Student: The target is nucleoid-associated protein RP866 from Rickettsia prowazekii: MVNFNQFLKQAQSMQKKMQEAQEQMANTRYTGKAGGMLVEIIITGKGEVEKISIDESLLKTEEKEMLEDLIKVAFNDAKQKCDEDSQNSLSGALNGMSLPPGFKIPF

The starting antibody Fv, numbered sequentially along each chain, is: VH: QVQLVQSGAEVKKPGSSVKVSCKASGGSFRYTYYHWVRQAPGQGLEWMGGILLLIDTADYNQRFKGRVTITADESTSTAYMELSSLRSEDTAVYYCAREEDYYDVVSGILYWGQGTLVTVSS VL: DIVMTQTPLSLSVTPGQPASISCRSSQSLLSRFLLTRLHWYLQKPGQSPQLLIYFASNRASGVPDRFSGSGSGTDFTLKISRVEAEDVGVYYCMQELQRPSTFGQGTKLEIK

In silico complex, binder last:
Amino acid sequence: MVNFNQFLKQAQSMQKKMQEAQEQMANTRYTGKAGGMLVEIIITGKGEVEKISIDESLLKTEEKEMLEDLIKVAFNDAKQKCDEDSQNSLSGALNGMSLPPGFKIPF
Amino acid sequence: QVQLVQSGAEVKKPGSSVKVSCKASGGSFRYTYYHWVRQAPGQGLEWMGGILLLIDTADYNQRFKGRVTITADESTSTAYMELSSLRSEDTAVYYCAREEDYYDVVSGILYWGQGTLVTVSS
Amino acid sequence: DIVMTQTPLSLSVTPGQPASISCRSSQSLLSRFLLTRLHWYLQKPGQSPQLLIYFASNRASGVPDRFSGSGSGTDFTLKISRVEAEDVGVYYCMQELQRPSTFGQGTKLEIK
Repeated sequence: MVNFNQFLKQAQSMQKKMQEAQEQMANTRYTGKAGGMLVEIIITGKGEVEKISIDESLLKTEEKEMLEDLIKVAFNDAKQKCDEDSQNSLSGALNGMSLPPGFKIPF
Repeated sequence: QVQLVQSGAEVKKPGSSVKVSCKASGGSFRYTYYHWVRQAPGQGLEWMGGILLLIDTADYNQRFKGRVTITADESTSTAYMELSSLRSEDTAVYYCAREEDYYDVVSGILYWGQGTLVTVSS
Repeated sequence: DIVMTQTPLSLSVTPGQPASISCRSSQSLLSRFLLTRLHWYLQKPGQSPQLLIYFASNRASGVPDRFSGSGSGTDFTLKISRVEAEDVGVYYCMQELQRPSTFGQGTKLEIK
């Protein structure tokens, strides 16, 4: 087993870096908005909704479809920011590592 | 395409009033915030107030001490700013401006009218 | 009212050289929804203002990538990596955290 100890050390280092990146993501917040400040949403790096703000003027029957559209836009804005940051964070954590043959990134 | 077309230049006497119109075309009128910003000759930008028709109330800069009235007419897609008790220091270019449509994530004042020169001469 | 202070008030730059404009607010511009409500505008001679940067660091559509914004809290910077003749005009920072919205005094950029 040539290089088995090197393989184990690299795998352990990768696992640690990925865990640290995931913990950092869980502590990061992403804000999406729509209609200026009519709807604002904060999500965590785990994708959990932390806060929602909806302007009271949208809480009328005739504004139902607009409210639904604005919620979708605000959430997707936050999600896009989260997805972009997640991609960069994982890429940074893996940077400079040699992956052993057959190793798959767990995501 | 969003366009904001303002009413023409005006010459006014001190103590009178001026009402500037801003006709919007393209985009949403009801769900978009409209700003009024002025610029005295050789000076910087000064926010006067704005309106979001959805809320049916206007916001005002207190520096104008109730001299400003901002309204909007949805049927004509036109916003208005009226400044009363005019003084010589109210001589300025008056801009209407608006933010992007609610579908876009861009923020800040994106579309500006051409400006309306109001001259107050004694 | 939140006071916005720009430095310098005037800047003369050789074409192709970088420029940097500072903006300071009298209080933090971070909203409860974690948005930094600071925008940058350029007013070219004889024109209406135009949006350059929103939320401190996002370029508006059609704005060249030589423009960048940075900063947080109370201290913000607009940078132009290589000034071109078309960049002449007056640059304003603006806060949108509290009404009334307020502008900095403006920074006039000229070409040497």

Tutor: All structures and binding changes here are computed predictions, unconfirmed by measurement.

Student: Heavy-chain Ser107 hydrogen-bonds to target Lys33. Light-chain Phe33 makes a backbone hydrogen bond to target Thr31 and lies across strand residues including Glu40, Ile42 and Lys51. Does S107G+F33G make the association less stable?

Tutor: Yes, predicted stability falls. No reliable pose emerges; losing either side chain could be responsible.

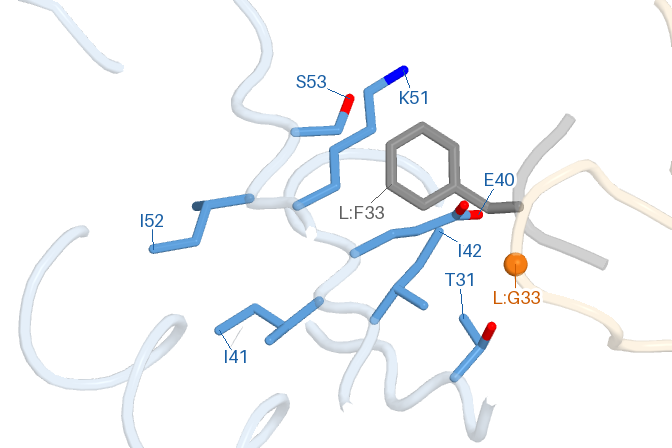
Light-chain F33G, old side chain gray and new orange, with target residues including Thr31, Ile42 and Lys51 in blue. In every panel, a dashed line is a polar contact in that particular model; the text goes by what most predictions agree on, which may be fewer bonds.

Student: Heavy-chain Leu52 grazes target Leu38. How does heavy-chain L52Y+S107N, which also changes the serine bonded to Lys33, rank against the start?

Tutor: Below it in predicted binding. The pose is uncertain, but tyrosine may crowd the site, or asparagine may suit Lys33 poorly.

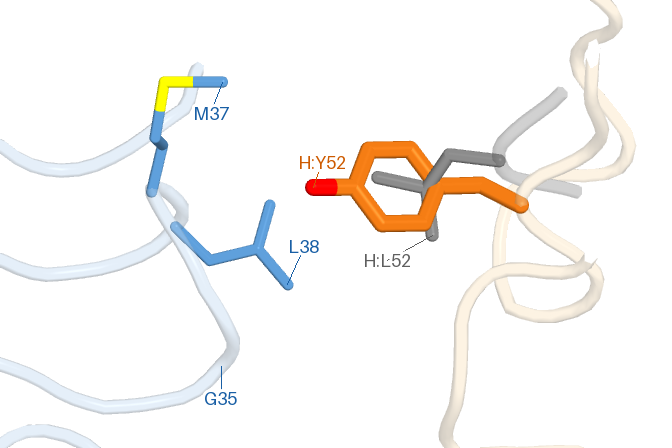
Heavy-chain L52Y with target Gly35, Met37 and Leu38.

Student: Heavy-chain Leu54 nestles against target Leu38, Ser57, Leu58 and Glu63. Does heavy-chain L54T+S107P, again replacing that serine, retain, exceed or fall short of the starting binding?

Tutor: It is predicted to fall short, with no dependable pose. Threonine offers less hydrophobic surface and proline has no hydroxyl for Lys33; either could matter.

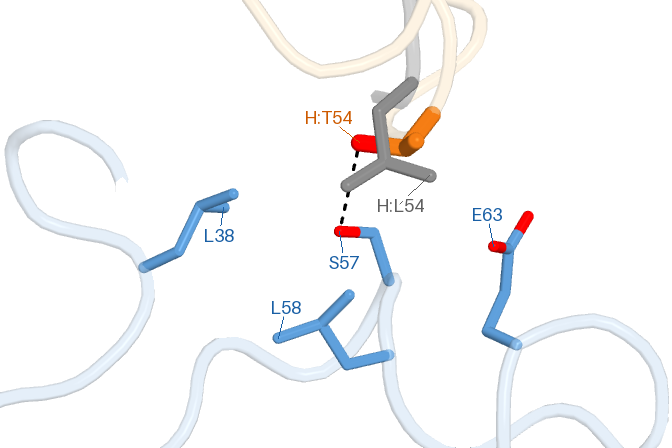
Heavy-chain L54T with target Leu38, Ser57, Leu58 and Glu63.

Student: Heavy-chain Val105 touches target Asp77 and bonds through its backbone to Lys33, Ser107's partner. Does heavy-chain V105P+S107D leave affinity unchanged?

Tutor: No, predicted affinity increases, making this the current lead. Pro105 keeps valine's contacts, while Asp107 forms a salt bridge with Lys33. Light-chain Arg32 gains a backbone hydrogen bond to target Lys51, and light-chain Phe33 reaches target Ile41. Charge pairing plausibly helps, though proline may also steady the CDR-H3 loop.

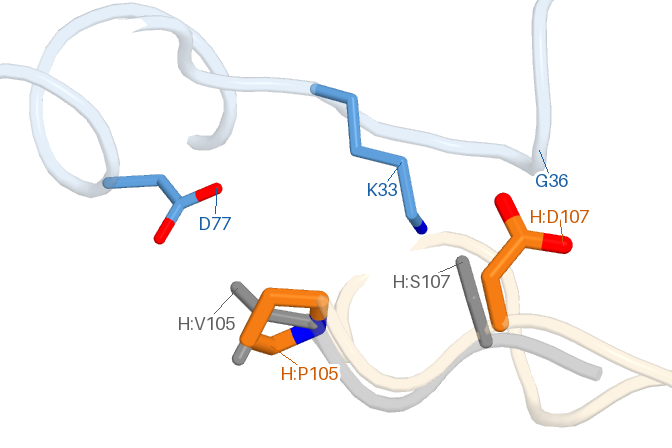
Heavy-chain V105P+S107D with target Lys33, Gly36 and Asp77.

Student: Heavy-chain Tyr31 rests against target Glu63 and Met66, hydrogen-bonding to the glutamate. Does Y31F destabilize the association?

Tutor: Yes, the modelled association is far less stable than the current lead's. No pose is trustworthy, but only the hydroxyl is removed, suggesting that its bond to Glu63 matters.

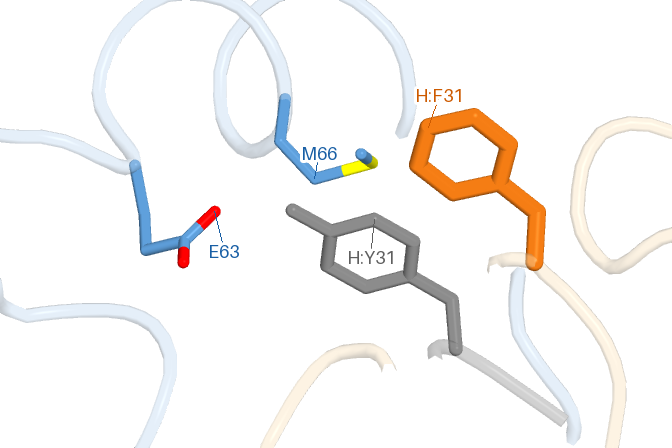
Heavy-chain Y31F with target Glu63 and Met66.

Student: Heavy-chain Tyr102 pairs backbones with target Gly35 and leans on helical Met66 and Leu70, while heavy-chain Pro105 contacts target Lys33 and Asp77. Where does Y102E+P105A rank?

Tutor: Far below the current lead in predicted binding, with its placement unresolved. Glutamate would put charge against a hydrophobic patch, and alanine may loosen the loop.

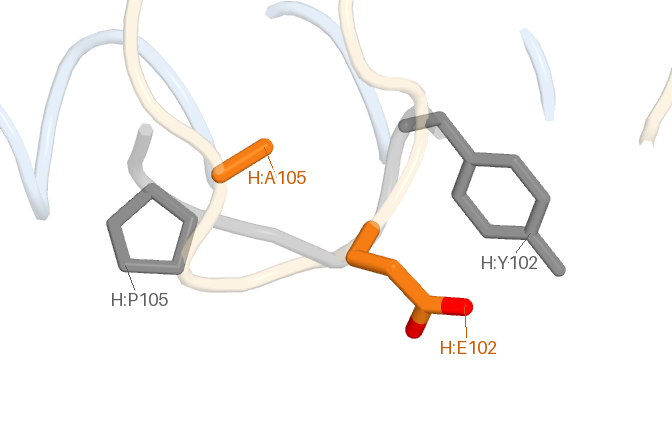
Heavy-chain Y102E+P105A, with the old binder laid onto the new pose and no target residue close enough to draw.

Student: Heavy-chain Tyr103 contacts target Val73, and light-chain Leu34 contacts target Arg29 and Ile42. Does Y103W+L34S match, exceed or fall short of the current lead?

Tutor: Its computed binding falls far short. Without a credible pose, I can only suggest excess bulk from tryptophan or lost packing from serine.

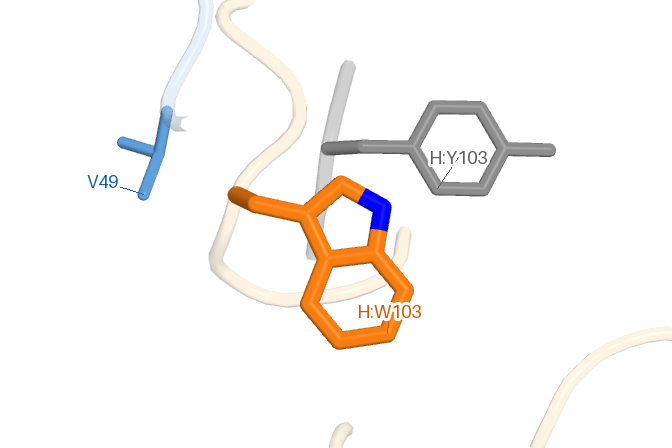
Heavy-chain Y103W with target Val49, the old binder overlaid on the new pose.

Student: Heavy-chain Pro105 sits against target Asp77, and light-chain Phe33 covers the target's strands. Does P105W+F33W leave affinity intact?

Tutor: No, predicted affinity drops sharply. The new contacts are uncertain; either tryptophan might be too large for its site.

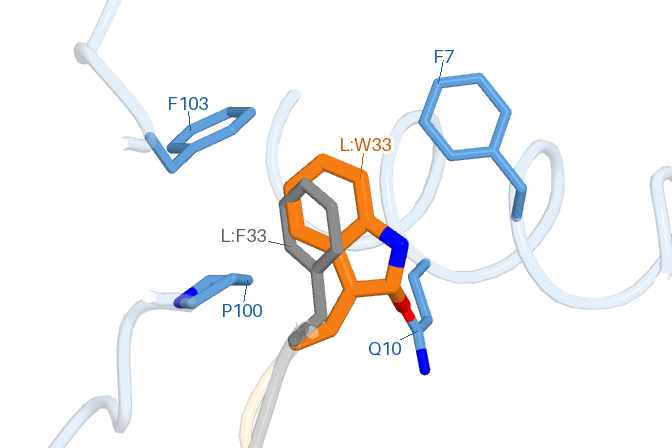
Light-chain F33W with target Phe7, Gln10, Pro100 and Phe103, the old binder overlaid on the new pose.

Student: Does light-chain F33G alone, removing the ring from target Ile42 and its neighbours, make the complex less stable?

Tutor: Yes, far less stable in the prediction, and without a settled pose. This isolates the position and suggests that packing on the strands anchors the binder.

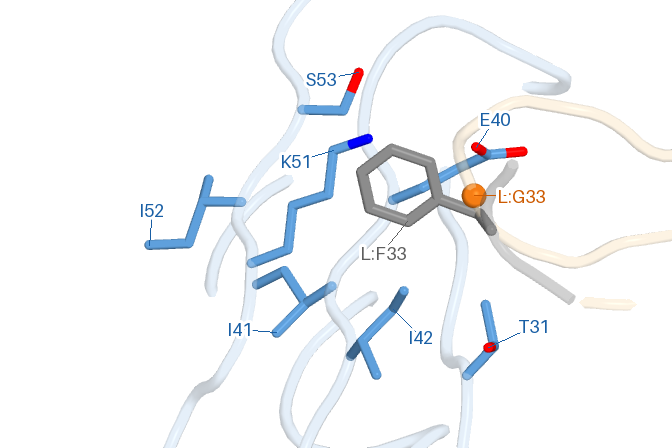
Light-chain F33G with target Thr31, Glu40, Ile42 and Lys51.

Student: Heavy-chain Tyr31 and Leu54 both touch target Glu63. How should Y31T+L54V be ranked?

Tutor: Far below the current lead in expected binding. The geometry is unreliable, but both shorter, beta-branched side chains may fail to reach their partners.

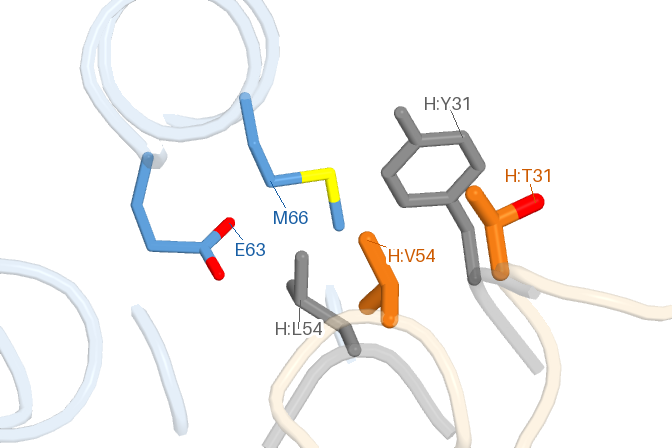
Heavy-chain Y31T+L54V with target Glu63 and Met66, the old binder overlaid on the new pose.

Student: Heavy-chain L54F+Y103G changes the leucine against target Leu38 and Leu58 and the tyrosine against target Val73. Does it retain, exceed or fall short of the current lead's binding?

Tutor: It is predicted to fall far short, with no clear pose. Phenylalanine may overfill the leucine's site, while glycine removes a side chain and could make CDR-H3 too flexible.

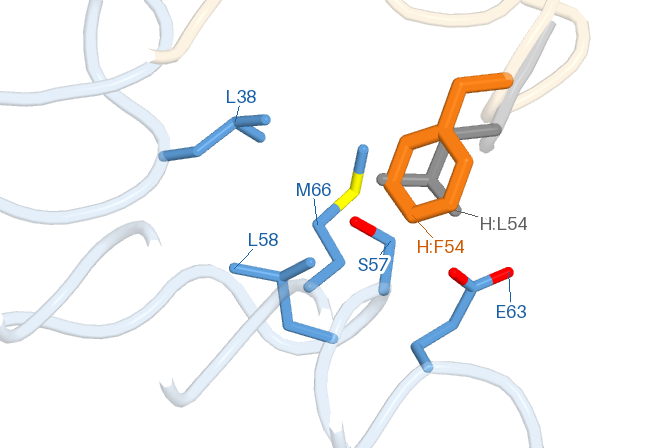
Heavy-chain L54F with target Leu38, Leu58, Glu63 and Met66.

Student: Heavy-chain Ile55 only brushes target Asp55 and Ser57. Does I55A leave affinity where it is?

Tutor: No, computed affinity rises, and this becomes the current lead. Ala55 just grazes Ser57, while neighbouring heavy-chain Leu54 gains a backbone hydrogen bond to target Lys60. Trimming the side chain may let CDR-H2 settle more favorably.

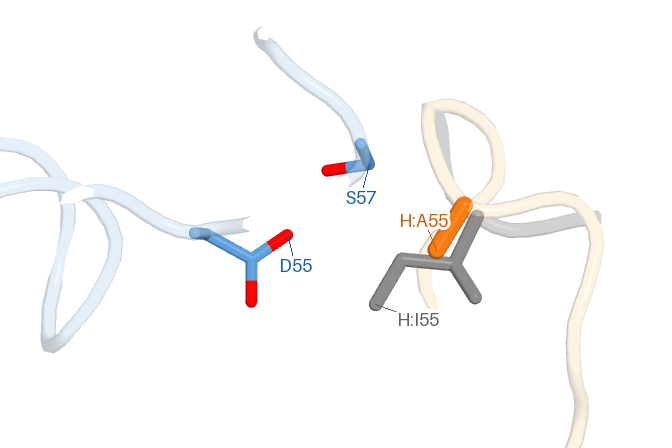
Heavy-chain I55A with target Asp55 and Ser57.

Student: Light-chain Phe33 and Leu34 share target Ile42, and the leucine also meets target Arg29. Does F33M+L34T make the association less stable?

Tutor: No, predicted stability is about the same, so the current lead stays. Met33 keeps the backbone bond and most strand contacts, though not target Ile52. Thr34 trades leucine's packing for a hydrogen bond to target Thr31, and light-chain Leu35 gains contact with target Lys33. Flexible, hydrophobic methionine seems able to stand in for the ring in this pairing.

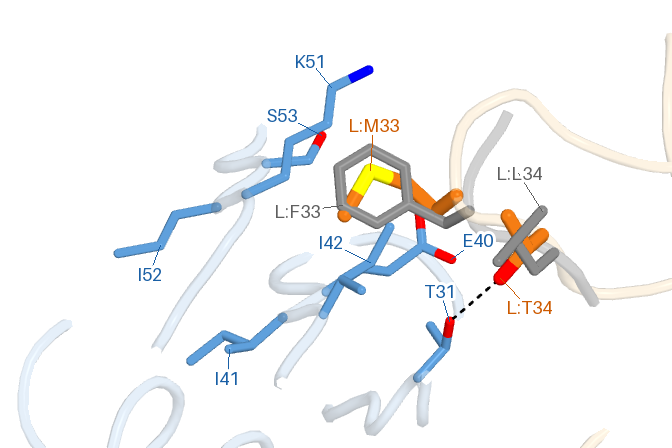
Light-chain F33M+L34T with target Thr31, Glu40, Ile42 and Lys51.

Student: Light-chain Phe33 still spans those strands in the current lead, which now carries heavy-chain Ala55. Where does F33G rank here?

Tutor: Below the current lead in modelled binding. Gly33 keeps the backbone bond to target Thr31 but loses all the packing, which suggests that the side chain itself contributes.

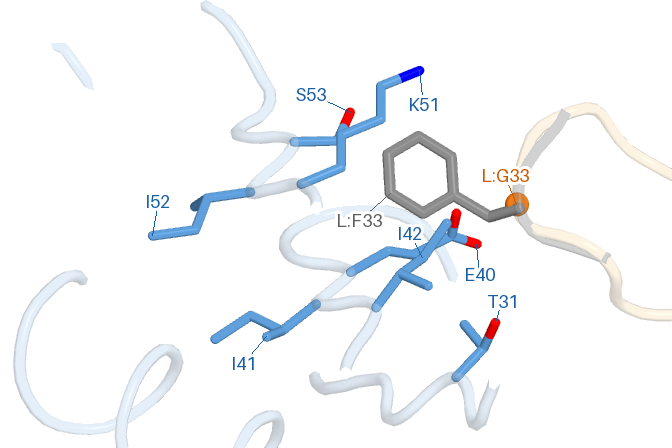
Light-chain F33G with target Thr31, Ile41, Ile42 and Ser53.

Student: Heavy-chain Tyr103 now only skims target Val73. Does Y103F retain, exceed or fall short of the current lead's binding?

Tutor: It is predicted to retain it, and the current lead is unchanged. Phenylalanine skims Val73 too, so the hydroxyl appears dispensable here.

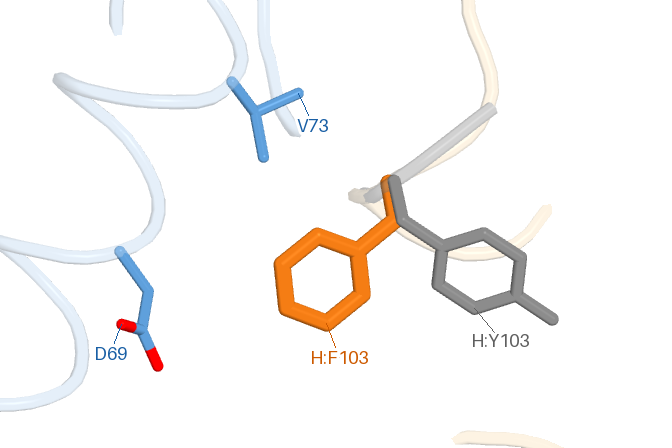
Heavy-chain Y103F with target Asp69 and Val73.

Student: Light-chain Arg37 lies against target Met37 and forms a salt bridge with target Glu40. Does R37Y leave affinity intact?

Tutor: No, predicted affinity drops. Tyr37 keeps the Met37 contact and hydrogen-bonds to Glu40, but a neutral hydroxyl probably cannot replace the charge pair.

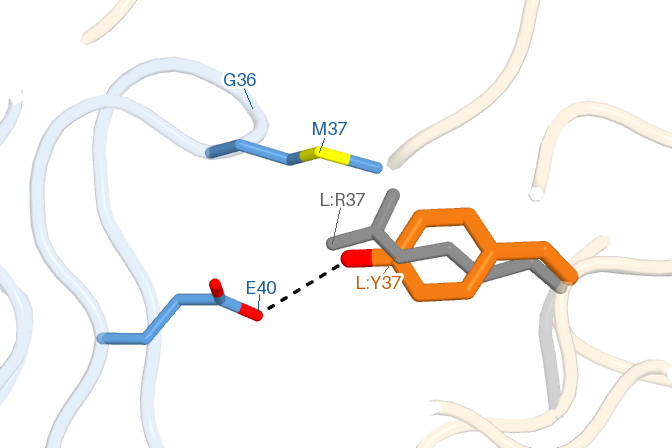
Light-chain R37Y with target Gly36, Met37 and Glu40.

Student: Heavy-chain Glu100 has no lasting target contact, and light-chain Arg32 sits near target Lys51, another positive residue. Does E100P+R32E destabilize the association?

Tutor: No, the predicted association becomes more stable, making this the current lead. Pro100 also lacks lasting contact, and Glu32 only brushes target Ile42 and Lys51. Heavy-chain Tyr102 gains a hydrogen bond to target Asp69, while light-chain Phe55 loses its packing against target Lys33. Relief of charge repulsion may help, as may proline shaping CDR-H3; their effects cannot be separated.

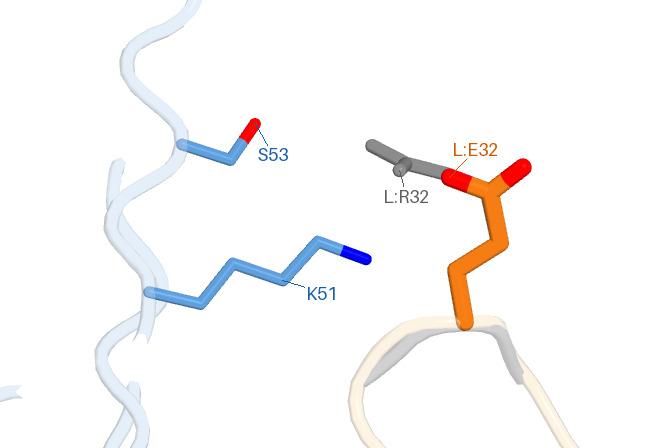
Light-chain R32E with target Lys51 and Ser53.

Student: Which design is best overall?

Tutor: The one carrying heavy-chain I55A+E100P+V105P+S107D and light-chain R32E. Its predicted binding is far better than the start's, and its interface is modelled with confidence: VH: QVQLVQSGAEVKKPGSSVKVSCKASGGSFRYTYYHWVRQAPGQGLEWMGGILLLADTADYNQRFKGRVTITADESTSTAYMELSSLRSEDTAVYYCAREPDYYDPVDGILYWGQGTLVTVSS VL: DIVMTQTPLSLSVTPGQPASISCRSSQSLLSEFLLTRLHWYLQKPGQSPQLLIYFASNRASGVPDRFSGSGSGTDFTLKISRVEAEDVGVYYCMQELQRPSTFGQGTKLEIK

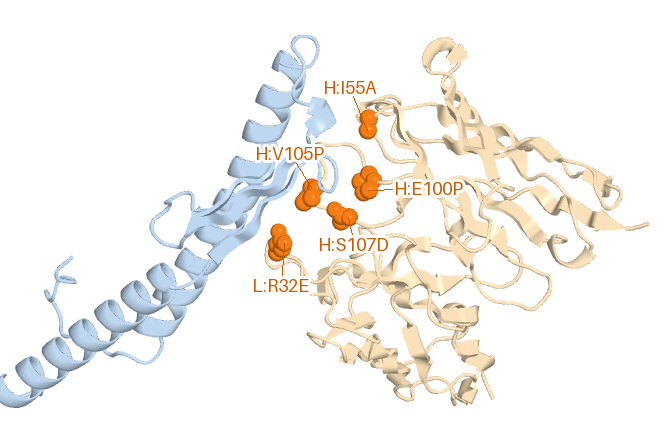
The whole final complex, target pale blue and binder pale orange, with side chains that differ from the start as orange spheres.

Student: What does this target want from a binder?

Tutor: The predictions favor hydrophobic cover for the target's strands around Ile42, supplied by light-chain Phe33, or by methionine there when paired with Thr34. On the heavy chain, they favor Tyr31 with its hydroxyl on target Glu63. Heavy-chain Leu54 against target Leu38 and Leu58, and heavy-chain Tyr102 against target Met66, Asp69 and Leu70, also carry the interface, although neither is changed alone.

They also favor complementary charges: light-chain Arg37 for target Glu40 and, judging from paired substitutions, heavy-chain Asp107 for target Lys33 and no positive charge at light-chain position 32. Target Lys33 additionally takes backbone hydrogen bonds from heavy-chain Asp104 and Val106. A small residue suits heavy-chain position 55, and prolines fit at 100 and 105.

The predictions argue against stripping the side chain from light-chain position 33, removing the hydroxyl of heavy-chain Tyr31, or giving up the light-chain Arg37 salt bridge. More tentatively, they disfavor resizing heavy-chain Leu54 or placing tryptophan at light-chain 33 or heavy-chain 103 and 105.